Stepwise redesign of a minibinder against a cupin domain-containing protein

The target is a cupin domain-containing protein from the Terrabacteria group.

Target sequence: MPRTRLVQKEGSVQIKIVDLKAMAGQKARMRQVLMNTPKFHTWLNVYEPGQEDEMHCHNADQTFYLVAGECTMRFPDGTQAVMQPGQIALMPGGQFYQLANVTQEKVVLLGARTLSQEKSLKIDYETRKPIFYGDEKADRPEPTGTRILV

Starting minibinder, 87 residues: MEEELKELLEEMRKLLKRAKKNDDEKDDEELQREVKRTYQDFRKEYFASGYGDGDNEELYSDAYNVADEFRDLMRKKRRRRRRRRRR

This is the structural model for those sequences.
Amino acid sequence: MPRTRLVQKEGSVQIKIVDLKAMAGQKARMRQVLMNTPKFHTWLNVYEPGQEDEMHCHNADQTFYLVAGECTMRFPDGTQAVMQPGQIALMPGGQFYQLANVTQEKVVLLGARTLSQEKSLKIDYETRKPIFYGDEKADRPEPTGTRILV
Amino acid sequence: MEEELKELLEEMRKLLKRAKKNDDEKDDEELQREVKRTYQDFRKEYFASGYGDGDNEELYSDAYNVADEFRDLMRKKRRRRRRRRRR
């Protein structure tokens, strides 16, 4: 008879179900952790009209799924792409980008990134260093020049 | 565990409130070191509890957002100080 026990290590992963529609009315520019495992994490971002990120990259691949609104992605070479609801984008690790809401409607974006929250870094384009609350030294990837093809 | 996370989050909120009222660059640098240390303590405690079971994801999200707001505030202050120095 096989024994099924929780591994004695931290990080046991449980099944989790989250209702994104119920969360869409949340506070301005709020990042909400949805799921976090040793191998990846997901979150929900809300951008109010006029809100935008700094230009940055991560040390892991990620996807963005647009739940609501219209999201602008800006790149270091001055190019942009615009996402509409129902579209999904791949943003590779090392690619610098800036998300922005240049509209009068709220943007709701579902993110997923390979790596856990603990190991994921956010690297600033201007300084090429991890942003304040990521304290490890990180790779300083060069922009790939990759654009989102819709 | 949850009570420790709440205490650390409350401290981060107090530091943000103080930073919003402060205009001294050296005091801001000290506040930034304190927020960074407090947030790292929060992360250490949060990740020591394991993955996926608990109400602590909302506390983590709140702490992340406070840290991000603090960083945004410091970025805005640096721009303001650069403009003043040009005069």

Every structure and every binding result described here is computed; none has been measured in a laboratory.

1. The first step joins two substitutions, Y51L/S61Q. Tyr51, in the loop before the binder's helix 3, lies against the target's Asn36, Thr37, Pro38 and Ser116 and hydrogen-bonds to Glu118. Ser61, in helix 3, touches target Gln32 and hydrogen-bonds to the backbone of Val33. Predicted binding is about level with the starting design, which remains the running best. Leu51 keeps Thr37 and Pro38 and gains a hydrogen bond from its own backbone to Asn36, while Gln61 repeats the contacts of Ser61. Leucine cannot replace tyrosine's side-chain hydrogen bond to Glu118, so that bond may matter little here.

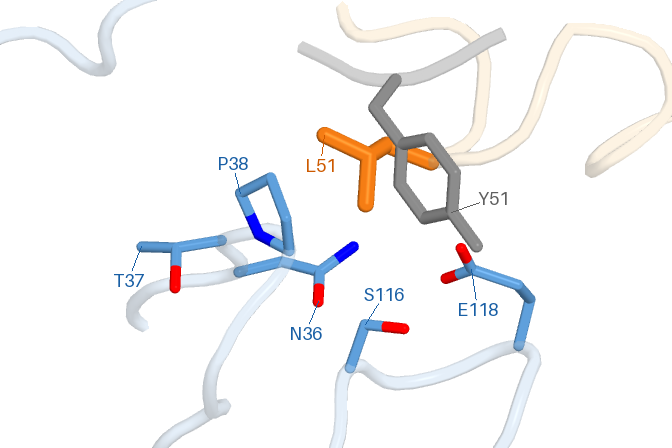
Y51L, with the old side chain in gray, the new one in orange and target residues Asn36, Thr37, Pro38, Ser116 and Glu118 in blue; the old binder is laid onto the new pose. Here and below, any dashes link polar atoms that lie close in one sampled model; a bond that most other predictions lack is treated as absent in the text.

2. Next come two neighbors in helix 3, Y64L/N65Q. Tyr64 contacts target Arg31 and Tyr133, with a hydrogen bond to the latter; Asn65 sits against Met30 and Arg31 and hydrogen-bonds to the backbone of Arg31. The pair is again roughly level in silico, and the starting design stays in place. Leu64 has only slight contact with Arg31 and Val33, and Gln65 bonds to the backbone of Met30 instead. Binder Asp68 now forms a salt bridge with target Arg31, which may offset what is lost at position 64.

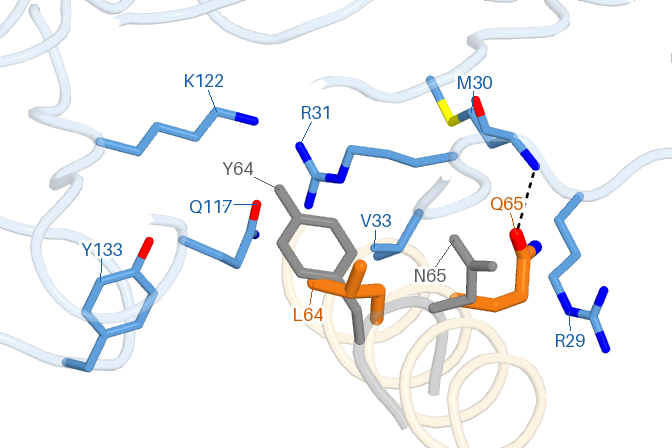
Y64L and N65Q, with target residues Arg29, Met30, Arg31, Val33, Gln117, Lys122 and Tyr133.

3. The third step is G50R/A67L. Gly50, in the loop, has no steady contact with the target; Ala67, in helix 3, only grazes Phe132. The double variant underperforms the starting design in silico, so it is set aside. The model does not settle on a reliable placement for it, and no new contacts can be read. Both replacements are much bulkier than the originals, so crowding is a possible cause, but the two effects cannot be separated.

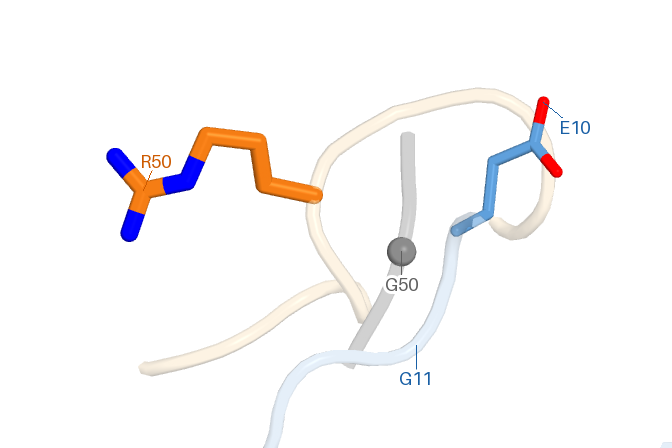
G50R, laid onto the earlier design's pose, with target residues Glu10 and Gly11.

4. Y39F/R71Y changes helices 2 and 3 together. Tyr39 lies against target Tyr133. Arg71 makes a salt bridge with Glu54 and touches Ile131 and Phe132, but also sits close to Lys122, which carries the same charge. Predicted affinity is higher, and the double variant becomes the running best. Phe39 now reaches both Phe132 and Tyr133; Tyr71 keeps Glu54, Ile131 and Phe132 and adds a hydrogen bond to Asp124. Exchanging a positive charge near Lys122 for a neutral aromatic ring probably helps, though the step does not show how much each substitution contributes.

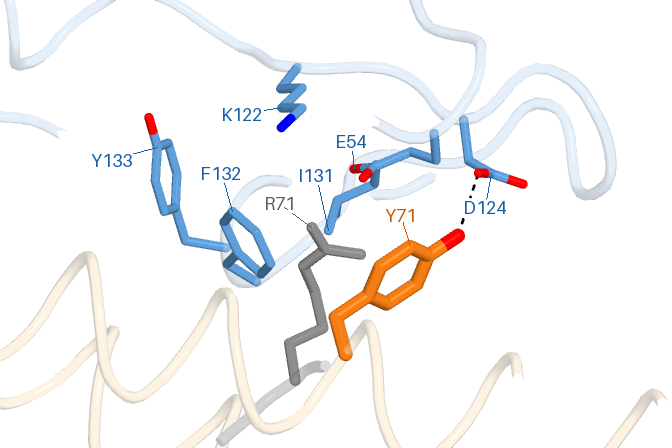
R71Y, with target residues Glu54, Lys122, Asp124, Ile131, Phe132 and Tyr133.

5. S61Q returns, this time alone and on the new running best. Ser61 holds its hydrogen bond to the backbone of target Val33. The variant scores below the running best, which is kept. Gln61 preserves that bond and also touches Gln32, so the contacts do not explain the predicted loss. They show only that a longer polar side chain can add a contact here without adding predicted affinity.

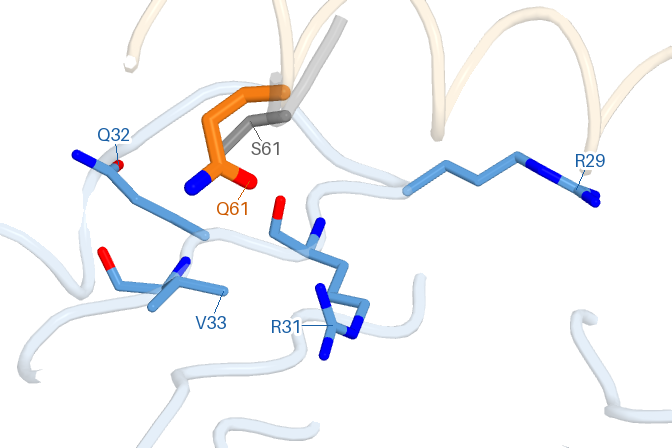
S61Q, with target residues Arg29, Arg31, Gln32 and Val33.

6. R43K is a single substitution in helix 2. Arg43 hydrogen-bonds to the backbone of target Gln117 and Glu118 and lies against Tyr133. Predicted binding is far weaker, and Arg43 stays. The model no longer gives a dependable placement, so Lys43 has no contacts to compare. Lysine carries the same positive charge, which suggests that charge alone is not enough; arginine's larger group, able to form more hydrogen bonds, seems to be needed.

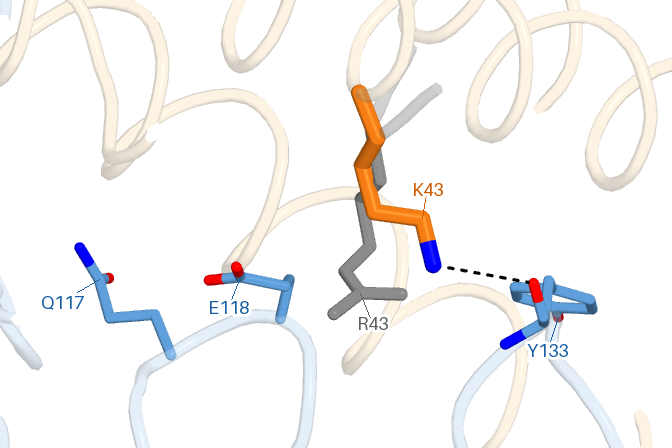
R43K, with target residues Gln117, Glu118 and Tyr133.

7. G54D places an acidic side chain in the loop leading into helix 3, where Gly54 has no steady contact with the target. The variant outperforms the running best in silico and replaces it. Asp54 forms a salt bridge with target Lys16. The likely reason is simple: a negative charge now faces a positive one where the binder previously offered no side chain at all.

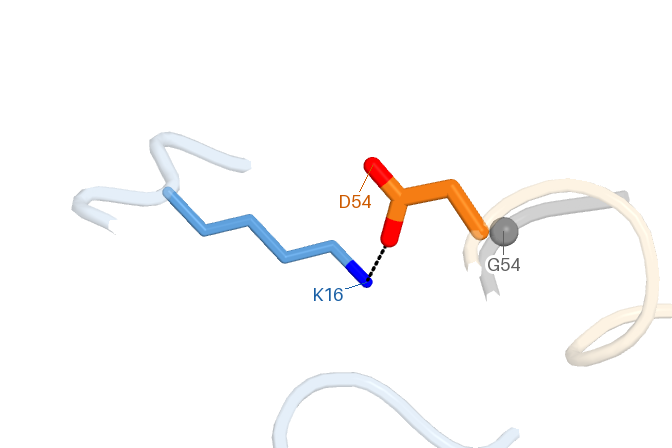
G54D, with target residue Lys16.

8. F47W/Y71R pairs a change near the end of helix 2 with one in helix 3. Phe47 lies against target Gln117 and Glu118; Tyr71 hydrogen-bonds to Asp124 and touches Ile131 and Phe132. The result is a large predicted loss, and the running best is unchanged. No trustworthy placement emerges for either new side chain. Position 71 is arginine again, as in the starting design, which would bring back a positive charge near Lys122. That fits the result, but the share due to F47W is unknown.

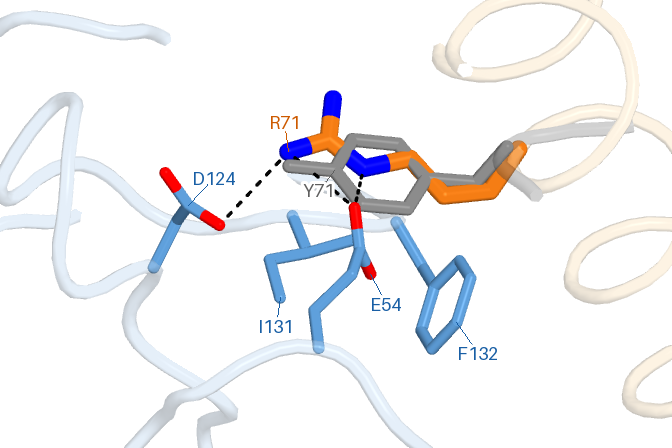
Y71R, with target residues Glu54, Asp124, Ile131 and Phe132.

9. F39W/Q40E alters two adjacent residues of helix 2. Phe39 sits against target Phe132 and Tyr133, and Gln40 also rests on Tyr133. The pair scores below the running best and is dropped. Trp39 retains both aromatic neighbors, whereas Glu40 leaves Tyr133 and has only a marginal contact with Gly134. The lost contact at position 40 may contribute, but the larger ring at position 39 cannot be ruled out.

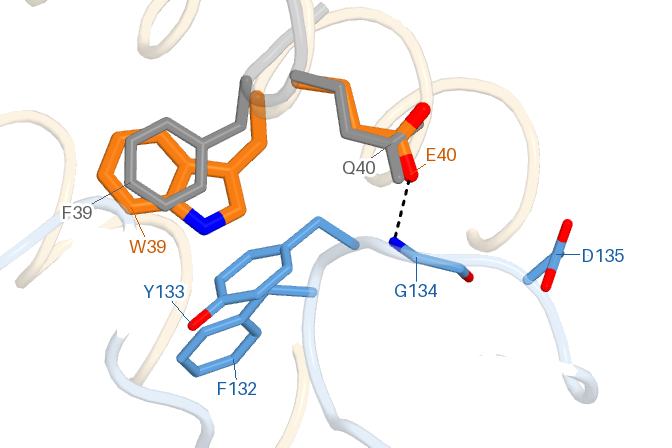
F39W and Q40E, with target residues Phe132, Tyr133, Gly134 and Asp135.

10. Y60F removes a single hydroxyl group from helix 3. Tyr60 lies against target Val33 and Gln117. Predicted affinity is lower, so Tyr60 is retained. Phe60 shifts its contacts to Gln117 and Glu118, losing Val33, while binder Gln40 loses Tyr133 and binder Tyr71 loses Phe132. A plausible reading is that the polar hydroxyl suits a site bordered by Gln117 and Glu118 better than a purely nonpolar ring does.

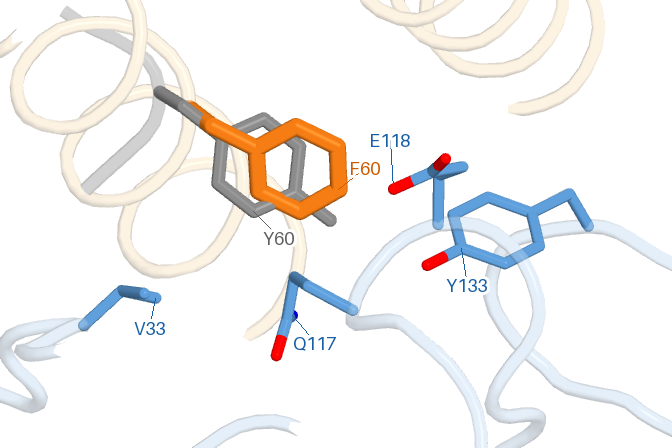
Y60F, with target residues Val33, Gln117, Glu118 and Tyr133.

11. Q40L/R82Y touches both long helices. Gln40 rests on target Tyr133, and Arg82, far along helix 3, makes slight contact with Glu126. The double variant underperforms in silico, and the running best carries on. Leu40 still meets Tyr133, but Tyr82 has no steady contact with the target. Losing a positive charge near acidic Glu126 may account for part of the drop, though Q40L could also contribute.

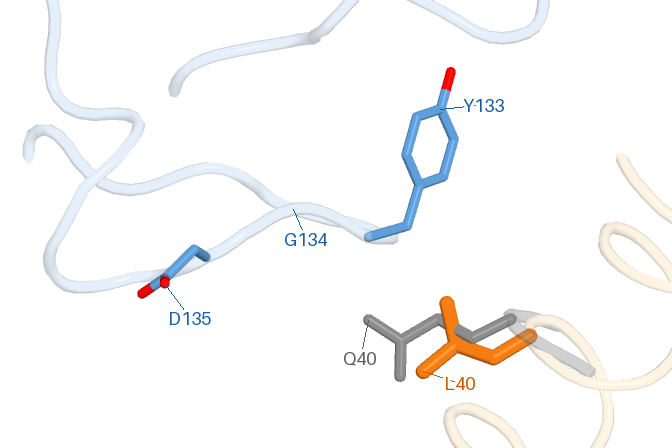
Q40L, with target residues Tyr133, Gly134 and Asp135.

12. R75K exchanges one basic residue for another in helix 3. Arg75 contacts target Glu54 and forms a salt bridge with it. Predicted binding is stronger, and Lys75 enters the running best. It still touches Glu54, but its salt bridges now go to Asp124 and Glu126, and binder Tyr71 gains contact with Asp124. Since the charge is unchanged, the gain probably comes from where it is placed: lysine engages two acidic residues here while staying beside a third.

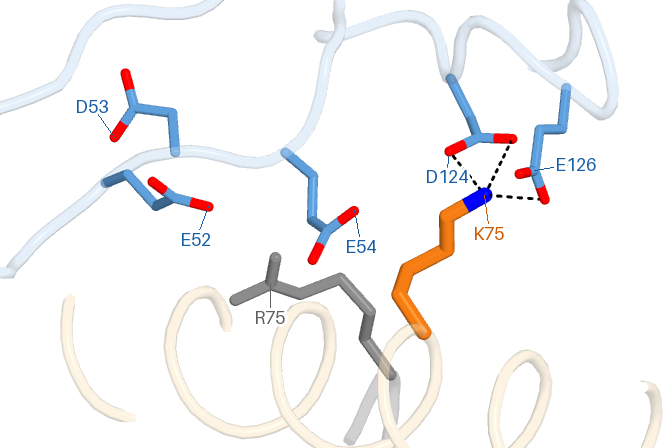
R75K, with target residues Glu52, Asp53, Glu54, Asp124 and Glu126.

13. E58D/R87Q shortens an acidic side chain early in helix 3 and changes the binder's final residue. Glu58 forms a salt bridge with target Arg29; Arg87 has no steady contact. The pair scores above the running best and takes its place. Asp58 gives up the salt bridge for a hydrogen bond to Gln32, and binder Ser61 also gains a hydrogen bond to Gln32. Gln87 remains without contact, so the visible changes lie around position 58, but neither substitution was tested alone.

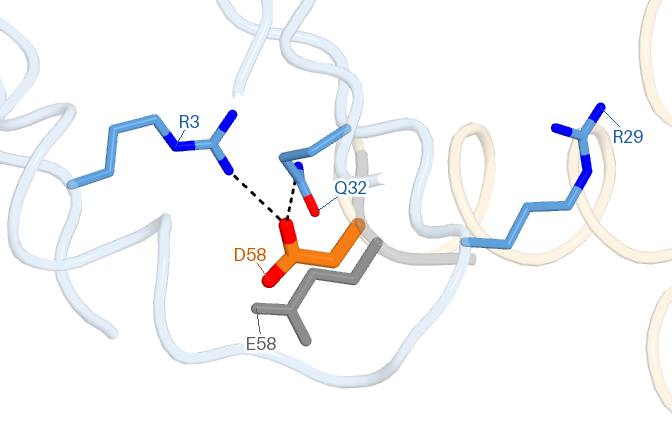
E58D, with target residues Arg3, Arg29 and Gln32.

14. F39Y/K75R puts back the starting residues at two positions. Phe39 touches target Phe132 and Tyr133; Lys75 lies beside Glu54 and forms salt bridges with Asp124 and Glu126. Predicted binding is far weaker, and the running best holds. Tyr39 keeps Phe132 but loses Tyr133. Arg75 remains near Glu54 and Glu126 without either salt bridge, and binder Tyr71 loses Glu54. The weakened charge pairing is a likely factor, though the loss cannot be divided between the two positions.

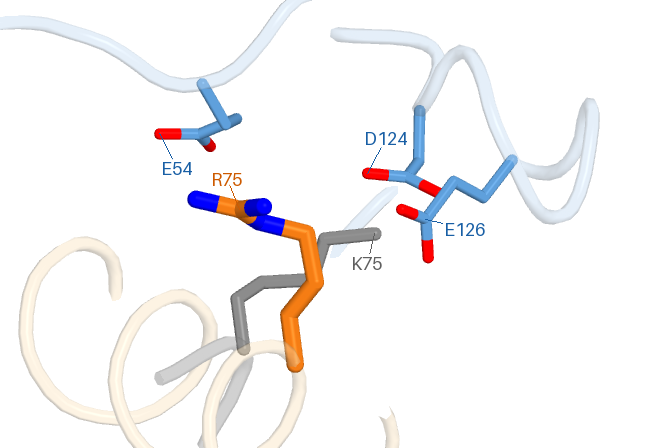
K75R, with target residues Glu54, Asp124 and Glu126.

15. D72S removes a charge from helix 3. Asp72 sits close to target Glu54, and both are negative. The variant is approximately level with the running best in silico, which therefore stays as it is. Ser72 has only faint contact with Glu54. Repulsion between the two acids would be the natural worry, yet removing it brings no predicted gain, so it is probably minor.

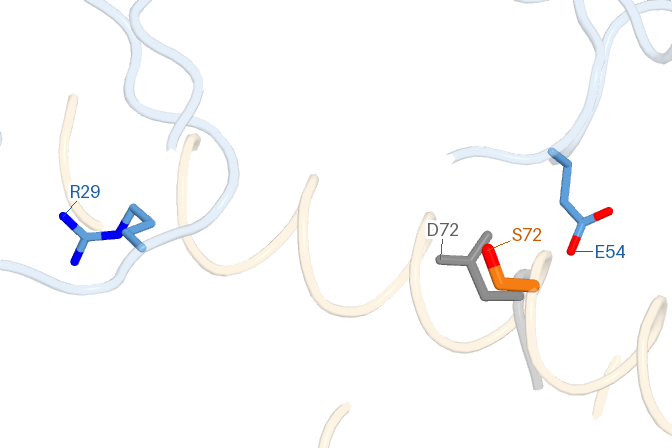
D72S, with target residues Arg29 and Glu54.

16. E57G strips the side chain from a residue near the start of helix 3. Glu57 forms a salt bridge with target Lys16 and touches Val33. The result is a predicted loss, and Glu57 is kept. Gly57 has no steady contact with the target; binder Tyr71 gains contact with Lys122, evidently without making up the difference. The missing negative charge opposite Lys16 is the likeliest cause.

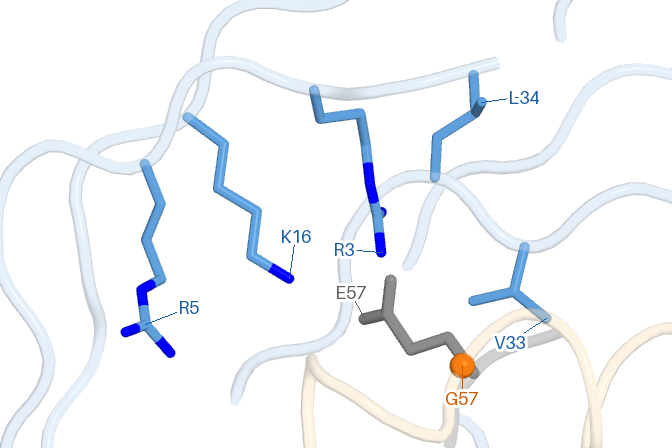
E57G, with target residues Arg3, Arg5, Lys16, Val33 and Leu34.

17. D58Q/D72Y replaces two acidic residues of helix 3. Asp58 hydrogen-bonds to target Gln32, and Asp72 sits near Glu54, like charge beside like. Predicted affinity is lower, leaving the running best in place. Gln58 still bonds to Gln32, while Tyr72 lies against Asp53 and Glu54 and hydrogen-bonds to Asp53. On contacts alone the variant looks no poorer, so they do not explain the loss, and the two substitutions remain entangled.

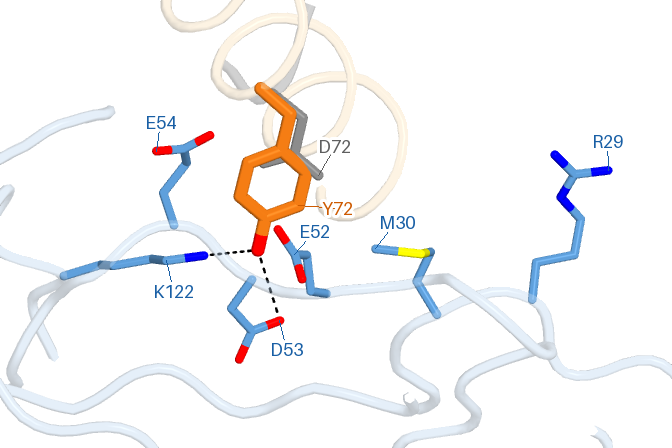
D72Y, with target residues Arg29, Met30, Glu52, Asp53, Glu54 and Lys122.

18. K36W/R43L exchanges two basic residues of helix 2 for nonpolar ones. Lys36 touches target Phe132 and forms a salt bridge with Glu136; Arg43 hydrogen-bonds to the backbone of Glu118 and lies against Tyr133. The pair falls far below the running best in silico and is rejected. Its placement is too uncertain for contacts to be read. Leucine's side chain cannot form the hydrogen bond made by Arg43, which fits the loss seen with R43K, but K36W may add to the damage.

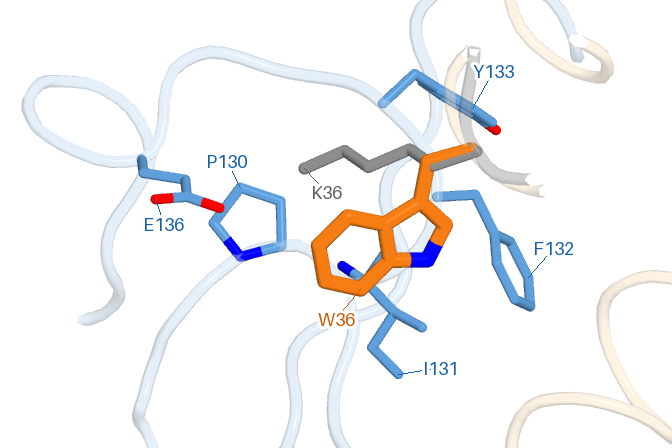
K36W, laid onto the earlier design's pose, with target residues Pro130, Ile131, Phe132, Tyr133 and Glu136.

19. R79K swaps one basic residue for another, one turn along helix 3 from Lys75. Arg79 forms a salt bridge with target Glu54. The variant underperforms the running best in silico, and Arg79 stays. Lys79 makes the same salt bridge, and binder Tyr51 even gains contact with Asn36, so the contacts leave the predicted loss unexplained. The benefit of lysine at position 75 evidently does not carry over to position 79.

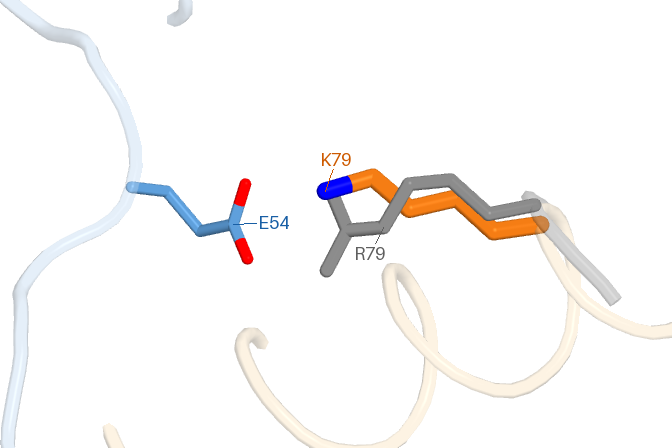
R79K, with target residue Glu54.

The overall best is therefore the design reached at step 13. It differs from the start by Y39F, G54D, E58D, R71Y, R75K and R87Q, and its predicted binding is far stronger.

Final design: MEEELKELLEEMRKLLKRAKKNDDEKDDEELQREVKRTFQDFRKEYFASGYGDDDNEDLYSDAYNVADEFYDLMKKKRRRRRRRRRQ

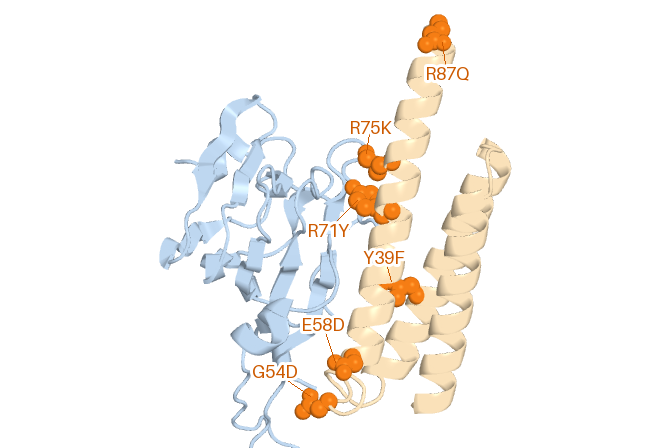
The whole final complex, with the target in pale blue, the binder in pale orange and the side chains that differ from the start as orange spheres.

What this target wants from a binder, as far as the predictions go, is a set of well-matched charges around an aromatic center. On helix 2, they favor arginine at position 43, bonded to the backbone of target Glu118: lysine alone was far worse, and leucine also failed as part of a pair. Phenylalanine at position 39 suits Phe132 and Tyr133 better than tyrosine or tryptophan, though each comparison included a second substitution. Glutamine at position 40 is also favored, with the same reservation.

On helix 3, tyrosine is favored at position 60, where losing only the hydroxyl weakened predicted binding. It also looks better than arginine at position 71, among Glu54, Asp124, Ile131 and Phe132 and near Lys122, although both tests there were paired.

The target's acidic residues, Glu54, Asp124 and Glu126, call for basic partners, but the choice is specific to each position: lysine at 75, arginine at 79 and probably arginine at 82. Basic Lys16 calls for acids, with support from single substitutions at both Asp54 and Glu57; in the final model, Asp54 pairs with Arg5 instead. Near Gln32, aspartate at position 58 and small serine at position 61 are the safer choices, the first judged only from paired steps.

The predictions advise against removing the charge at position 57, placing arginine at 71 near Lys122, or assuming that lysine and arginine are interchangeable. They also caution against counting contacts as gains: S61Q and D72Y each added some without improving the prediction. Positions 51, 64 and 65 tolerated the changes tried in the starting design, and Asp72 tolerated serine later, so these look like less urgent places to seek improvement.